The target was a TetR family transcriptional regulator from Actinomycetota.

Target sequence: MADGYHHGNLRAAVLEKAAEVIGREGPHALSLRSLAVGLGVSHTAPRHHFGSREGVLNALATEGFRELADRLRAGRESGGDFLDTGVEYVRFATDRPAHFDVMFTPGLLSADDEELNAARTAAFDELRTGVGSLAEEGREVEDAAAALVAGWSIVHGVATLALTGNLDRSGLRSLFEDGDLLAITRRSAGLLFGPRTPGSSGGDRIPESGSPRPE

Starting nanobody (VHH), numbered sequentially along the chain: EVQLVESGGGLVKPGGSLRLSCAASGFRFSFYSMAWFRQAPGKEREFVSAIRGSYLTEYARSVKGRFTISRDNAKNSLYLQMNSLRAEDTAVYYCAALLGPEDTRDEENFSYWGQGTLVTVSS

Predicted complex (target, then binder):
């Protein structure tokens, strides 16, 4: 039975509206009342489906982790290499920035939500599988756990710098001729996980002035 | 309040150039894909160009090679560099914003729109 949104799925409509609010104003602007008003439904309808604001955020994050896992798996099953996995992580973050924001903001989500925990685990299992493929690509990895943390740190950092506008604000994006975020991702991760990355300008060069890079 | 404000339109001779700007406010600009659409007198609004996040640019066939879309997330601004302008490029140009992975060529997917800026190409 439809809950006053007879075109099918009020649950999906609430999550879609929540992503819109988060994309506009951030997760702290989200409330069950504003979601109900924005959808033209009873103010109790979102509470019935989600219980709370936290329930909406848990569901949105679950949606995000599931999509991330699906994208990483599909890429690998289509023959993608480890660097392709990293690129897809950043593509996901830019395709689903509201989801990405909620997925990785601690304090918004329940520690004990079973669906959320399963979805998060599935996504990180796909990242872990990507590290395992490095051996098949001819790259020896002595410490798989460290490789996973390093790889994730690089792509998470690039995604976060992009979404906050800091990659542009720092001037770092302009150091790349086309400014293509996915190319930047591949070249950056390639310094660590590839013996030689196409387009790399020389990972073994020393800066001319000896000046340290800004922190 | 969400605002998209276009500027840089004007009168230009065939073969000339213009640079359009779109200043964005009231939303988290870096989260959105951005596009330019245009509407000539008596015609439907049509896709011109889009930049998805910071990684994919797309162009209508009629403008590819002549127009270049870009964005600056530090200034919350979208740009369209228009070169080799032709009379058929005469239109009102609109800036638009889309949150999510939906097709940027479909105007129905866009949540926010500017008021438009007029570009006239004539002798």

All structures and binding effects described here were predicted by computation, and none was measured experimentally.

## Variant 1: F31L

With F31L in CDR1, predicted affinity fell relative to the starting design, which served as the first reference. The binder's Phe31 had rested against Gly23, Pro97, Ala98, Asp101 and Leu163 of the target, whereas the leucine variant could not be placed reliably. Leucine is still hydrophobic, so the loss suggested that this patch suits the broad, flat surface of a ring.

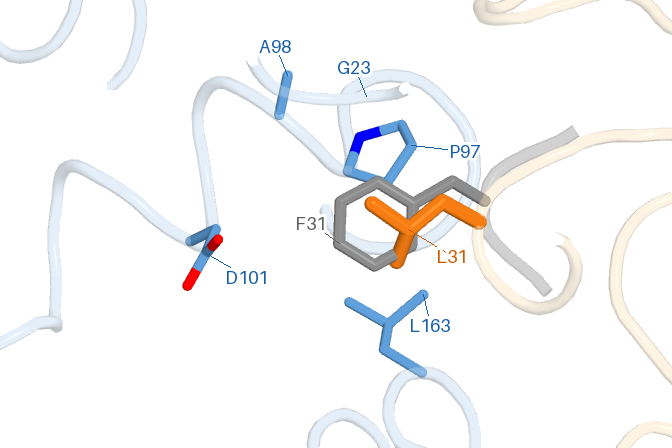
F31L is shown with the old side chain in gray, the new one in orange, and target residues Gly23, Pro97, Ala98, Asp101 and Leu163 in blue. Each close-up shows one of several predicted models, with close polar atoms joined by dashes; the text counts only contacts that most of the models share.

## Variant 2: F31V

F31V, at the same position, was predicted to weaken binding sharply. No dependable binding mode emerged. Valine is shorter than leucine and branches next to the backbone, so it probably reached even less of the surface that the phenyl ring had covered.

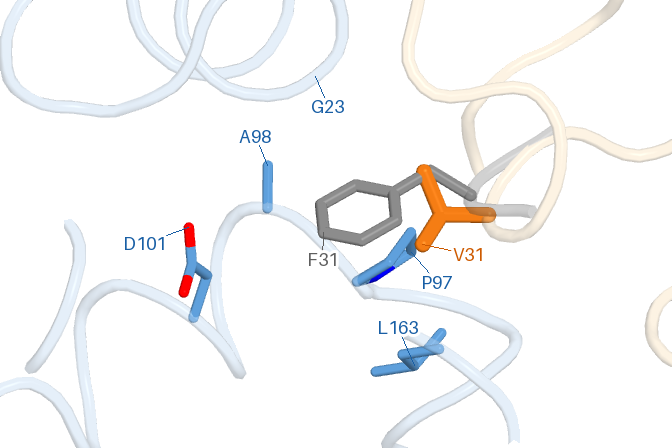
F31V is overlaid on the reference pose beside target Gly23, Pro97, Ala98, Asp101 and Leu163.

## Variant 3: R28Q

Predicted affinity decreased greatly with R28Q in CDR1. The binder's Arg28 had formed a salt bridge with target Asp101, hydrogen-bonded to the backbone of Ile22, and lain along Gly23, Arg24 and Gly26. Its main chain also bonded to that of target Gly23. The variant's placement was uncertain, but glutamine lacks arginine's charge and reach, making loss of the salt bridge a likely cost.

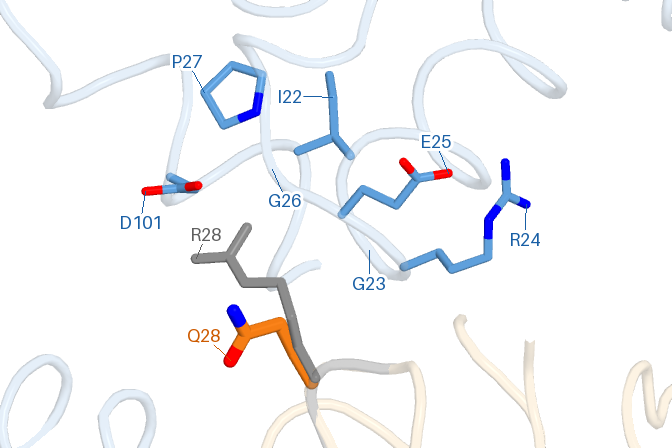
R28Q is superimposed on the reference pose, with target Ile22 through Pro27 and Asp101.

## Variant 4: F27E, R28H and F31Y

Combining F27E, R28H and F31Y in CDR1 made predicted binding much weaker. In the reference, the binder's Phe27 leaned on target Arg24, Arg28 paired with target Asp101, and Phe31 covered the patch around target Pro97. The mutations replaced a ring with an acid, removed a dependable positive charge and added a hydroxyl to a packing group. No trustworthy complex resulted, and the damage could not be divided among them.

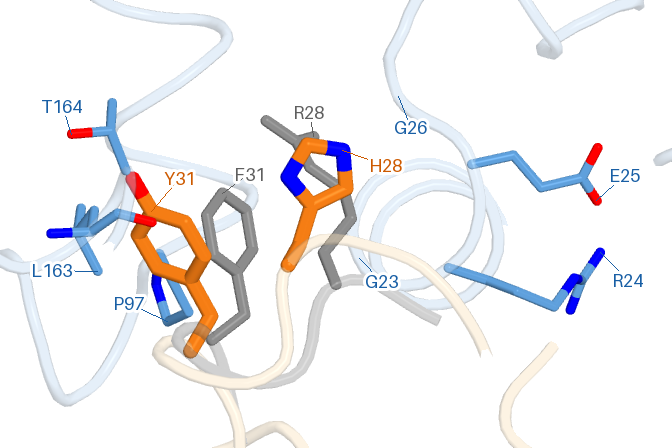
R28H and F31Y are laid onto the reference pose near target Gly23 through Gly26, Pro97, Leu163 and Thr164.

## Variant 5: R52K

Predicted affinity rose sharply with R52K in CDR2, and this variant became the reference. The binder's Arg52 had only grazed target Asp95, and lysine made no consistent contact. Elsewhere, the binder's framework Asp72 no longer sat close to target Asp168. Relief of that repulsion may have helped, but the local contacts did not explain so large a gain.

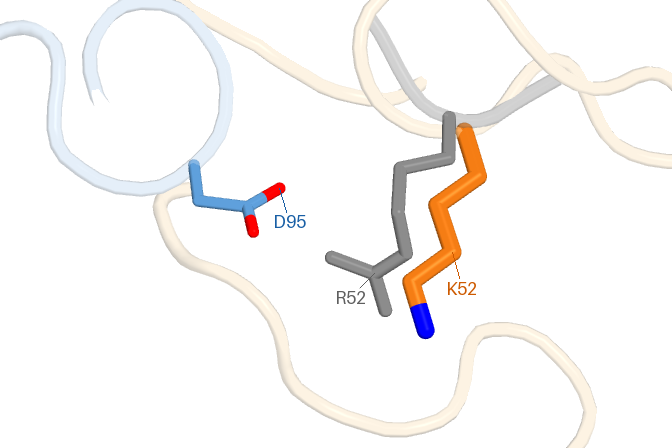
R52K is shown beside target Asp95.

## Variant 6: G53Y

Adding G53Y in CDR2 to the Lys52 reference lowered predicted affinity steeply. The binder's Gly53 had been in marginal contact with target Thr94, and with tyrosine there the nanobody had no well-defined position. A bulky aromatic side chain may simply not have fitted so close to the target helix.

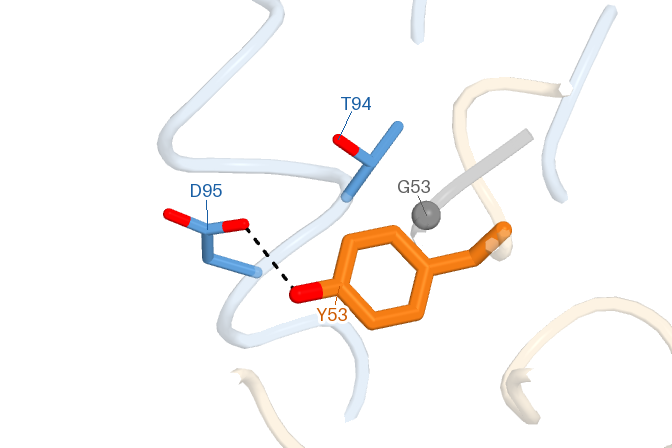
G53Y appears with target Thr94 and Asp95.

## Variant 7: L99H

L99H in CDR3 was predicted to weaken binding greatly. The binder's Leu99 had packed against target Pro97, while histidine touched Ala19 and Gly23 instead. The binder's Pro101 also lost its contact with target Asp95, and its Glu102 came near the similarly charged target Glu16. The more polar ring seemed to have shifted the loop into a less favorable arrangement.

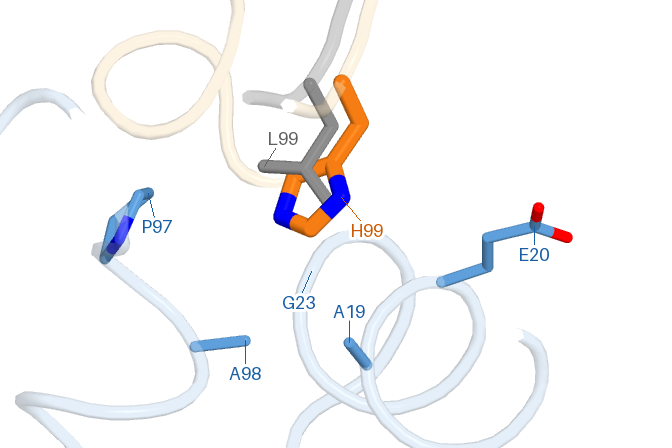
L99H is shown among target Ala19, Glu20, Gly23, Pro97 and Ala98.

## Variant 8: R28K

Predicted binding was far weaker with R28K in CDR1. Lysine kept the positive charge, yet no reliable complex was obtained. Charge alone therefore appeared insufficient. Arginine's longer side chain ends in a flat group that donates hydrogen bonds in several directions, which probably let it engage both target Asp101 and the Ile22 backbone.

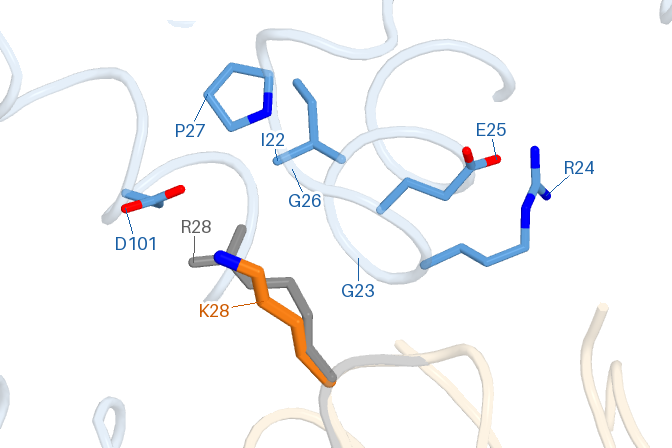
R28K is overlaid on the reference pose alongside target Ile22 through Pro27 and Asp101.

## Variant 9: F27Q

The CDR1 mutation F27Q caused a large decrease in predicted affinity. The binder's Phe27 had lain against target Arg24, and the variant's geometry was too uncertain to assign new contacts. Aromatic rings pack well against arginine, so glutamine may have been a poorer partner. The ring may also have supported the shape of CDR1.

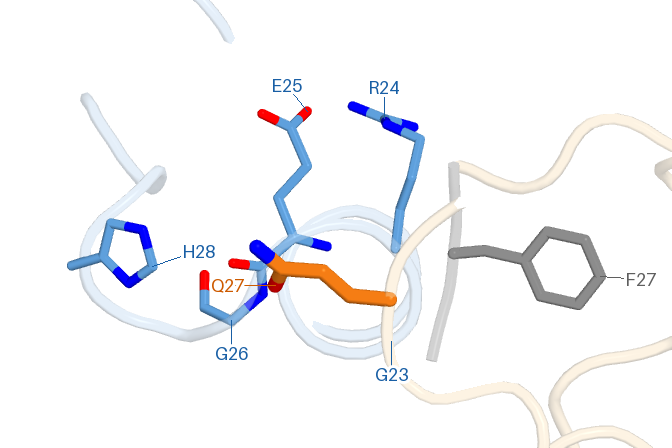
F27Q is placed on the reference pose next to target Gly23 through Gly26 and His28.

## Variant 10: S30F

With S30F, also in CDR1, predicted affinity fell a long way. The binder's Ser30 had touched target Leu163 and hydrogen-bonded to its backbone. Phenylalanine has no hydroxyl and needs much more room, either of which could account for the lack of a convincing bound arrangement.

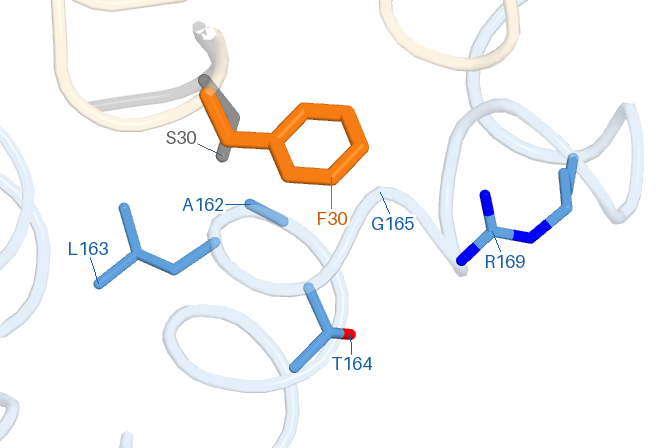
S30F is shown with target Ala162 through Gly165 and Arg169.

## Variant 11: R28I

R28I made predicted binding much weaker. The nanobody again could not be positioned with confidence. Branched, nonpolar isoleucine can supply neither the salt bridge to target Asp101 nor a side-chain hydrogen bond to Ile22. Together with the glutamine and lysine results, this pointed to a specific need for arginine.

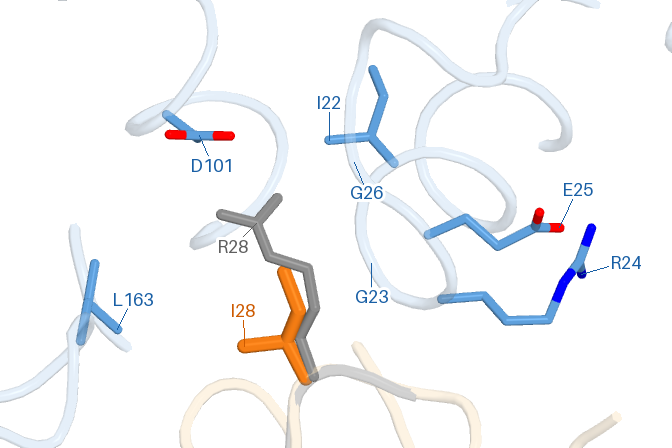
R28I is superimposed on the reference pose with target Ile22 through Gly26, Asp101 and Leu163.

## Variant 12: K52R, Y55F and L56S

Together, K52R, Y55F and L56S in CDR2 were predicted to strengthen binding, and all were carried into the new reference. The binder's Tyr55 had contacted target Arg91, Thr94 and Leu182 and hydrogen-bonded to Asp95. Phe55, lacking the hydroxyl, settled against target Arg173 and Asp180 instead. Binder positions 52 and 56 had no persistent contacts before or after.

In the binder's framework, Asn73 gained a backbone hydrogen bond to target Asp168 and Ala74 packed against that residue, although Asp72 came close to its negative charge again. The binder's Phe31 lost contact with target Gly23. Relocation of the ring at 55 was a plausible contributor, but no mutation was isolated, and the set even reversed the previously favorable R52K.

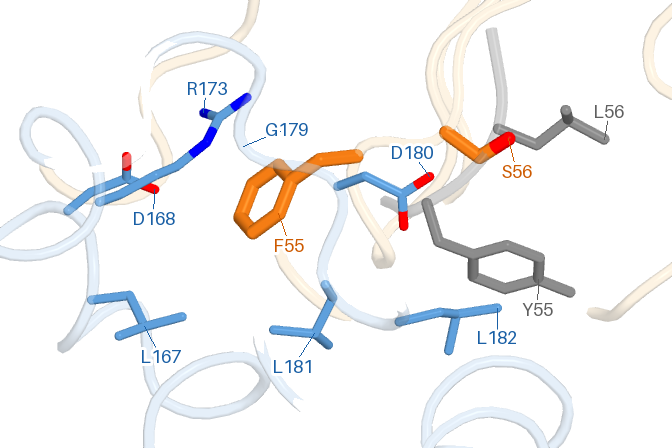
Y55F and L56S are shown near target Leu167, Asp168, Arg173 and Gly179 through Leu182.

## Variant 13: T104V

T104V in CDR3 left predicted affinity essentially unchanged and was not kept. Neither threonine nor the similarly shaped valine engaged the target consistently, which probably explained the indifference. Elsewhere, the binder's Phe31 regained target Gly23, its Ser30 stopped packing against target Leu163, and target Asp168 lost both the nearby charge of binder Asp72 and the backbone hydrogen bond with binder Asn73.

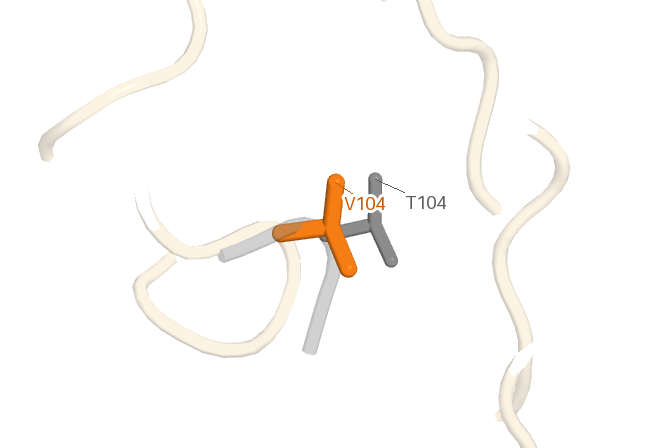
T104V is shown with no target residue near enough to draw.

## Variant 14: F31L, F55L and P101N

Predicted affinity decreased sharply when F31L, F55L and P101N were combined, one in each CDR. The binder's Leu31 kept target Pro97 and Leu163 but lost Ala98 and Asp101. Its Leu55 kept target Arg173 and traded Asp180 for Gly179, while its Asn101 kept target Asp95 but lost Arg96.

New backbone hydrogen bonds from binder Gly53 and Ser54 to target Arg173 evidently did not compensate, and packing was also lost between binder Ser30 and target Leu163 and between binder Ser54 and target Thr94. F31L had been unfavorable alone on the starting design, but its share of this loss was unknown.

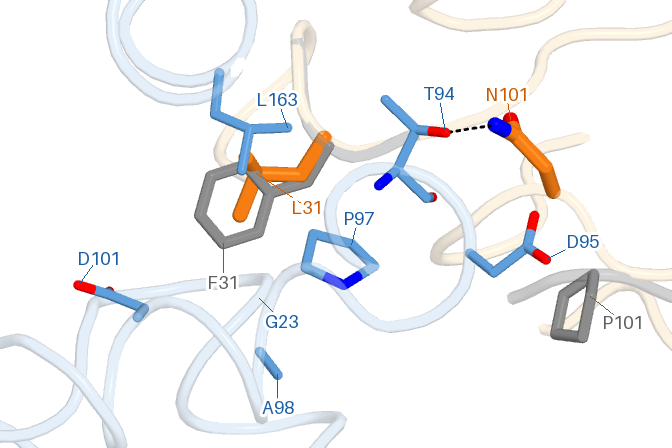
F31L and P101N appear with target Gly23, Thr94, Asp95, Pro97, Ala98, Asp101 and Leu163.

## Variant 15: G53P

With G53P in CDR2, predicted affinity increased over that of variant 12, and the mutation was kept. Proline packed against target Thr94, which glycine had only brushed, although the binder's Asn73 lost a hydrogen bond to target Asp168. The compact ring may have filled a space too small for tyrosine, and its restricted backbone may have steadied the loop.

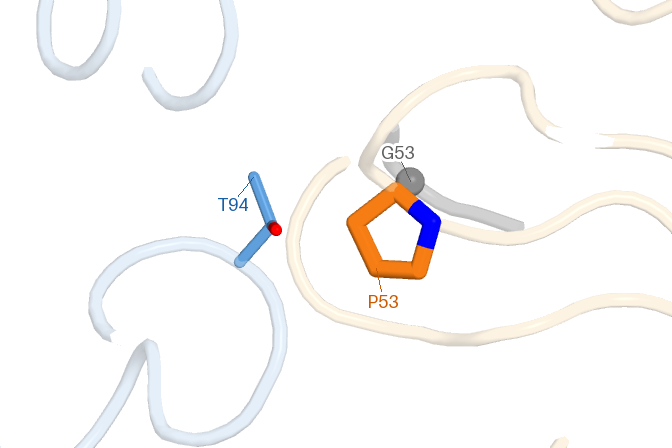
G53P is shown beside target Thr94.

## The resulting design

Variant 15 was the best overall, with much stronger predicted binding than the starting design. It differed from the start by G53P, Y55F and L56S, position 52 having returned to arginine.

Final sequence: EVQLVESGGGLVKPGGSLRLSCAASGFRFSFYSMAWFRQAPGKEREFVSAIRPSFSTEYARSVKGRFTISRDNAKNSLYLQMNSLRAEDTAVYYCAALLGPEDTRDEENFSYWGQGTLVTVSS

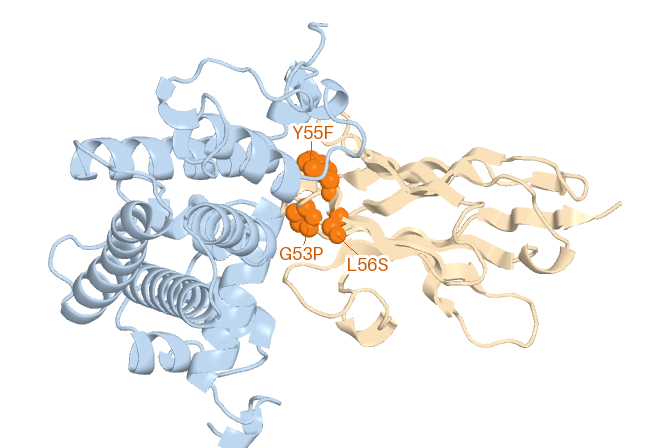
The final complex is shown with the target in pale blue, the binder in pale orange, and the side chains changed by G53P, Y55F and L56S as orange spheres.

## What the predictions favored

The predictions favored an intact CDR1: aromatic Phe27 against target Arg24, Arg28 linking the target's Ile22 backbone and Asp101, small, hydrogen-bonding Ser30 at target Leu163, and Phe31 across the target's Pro97 and Leu163 patch. In CDR2, they favored compact Pro53 against target Thr94. Phe55 near target Arg173, Gly179 and Leu181 was supported only as part of a combined change. In CDR3, Pro101 lay against target Asp95 and Arg96, and leucine was preferred to histidine at 99, although Leu99 was not among the final contacts.

The changes to avoid in the binder were glutamine at 27, replacement of Arg28 even by lysine, smaller aliphatic side chains at 31, and bulky aromatics at 30 or 53. The binder's Asp72 remained near target Asp168, a possible repulsion that no mutation tested directly.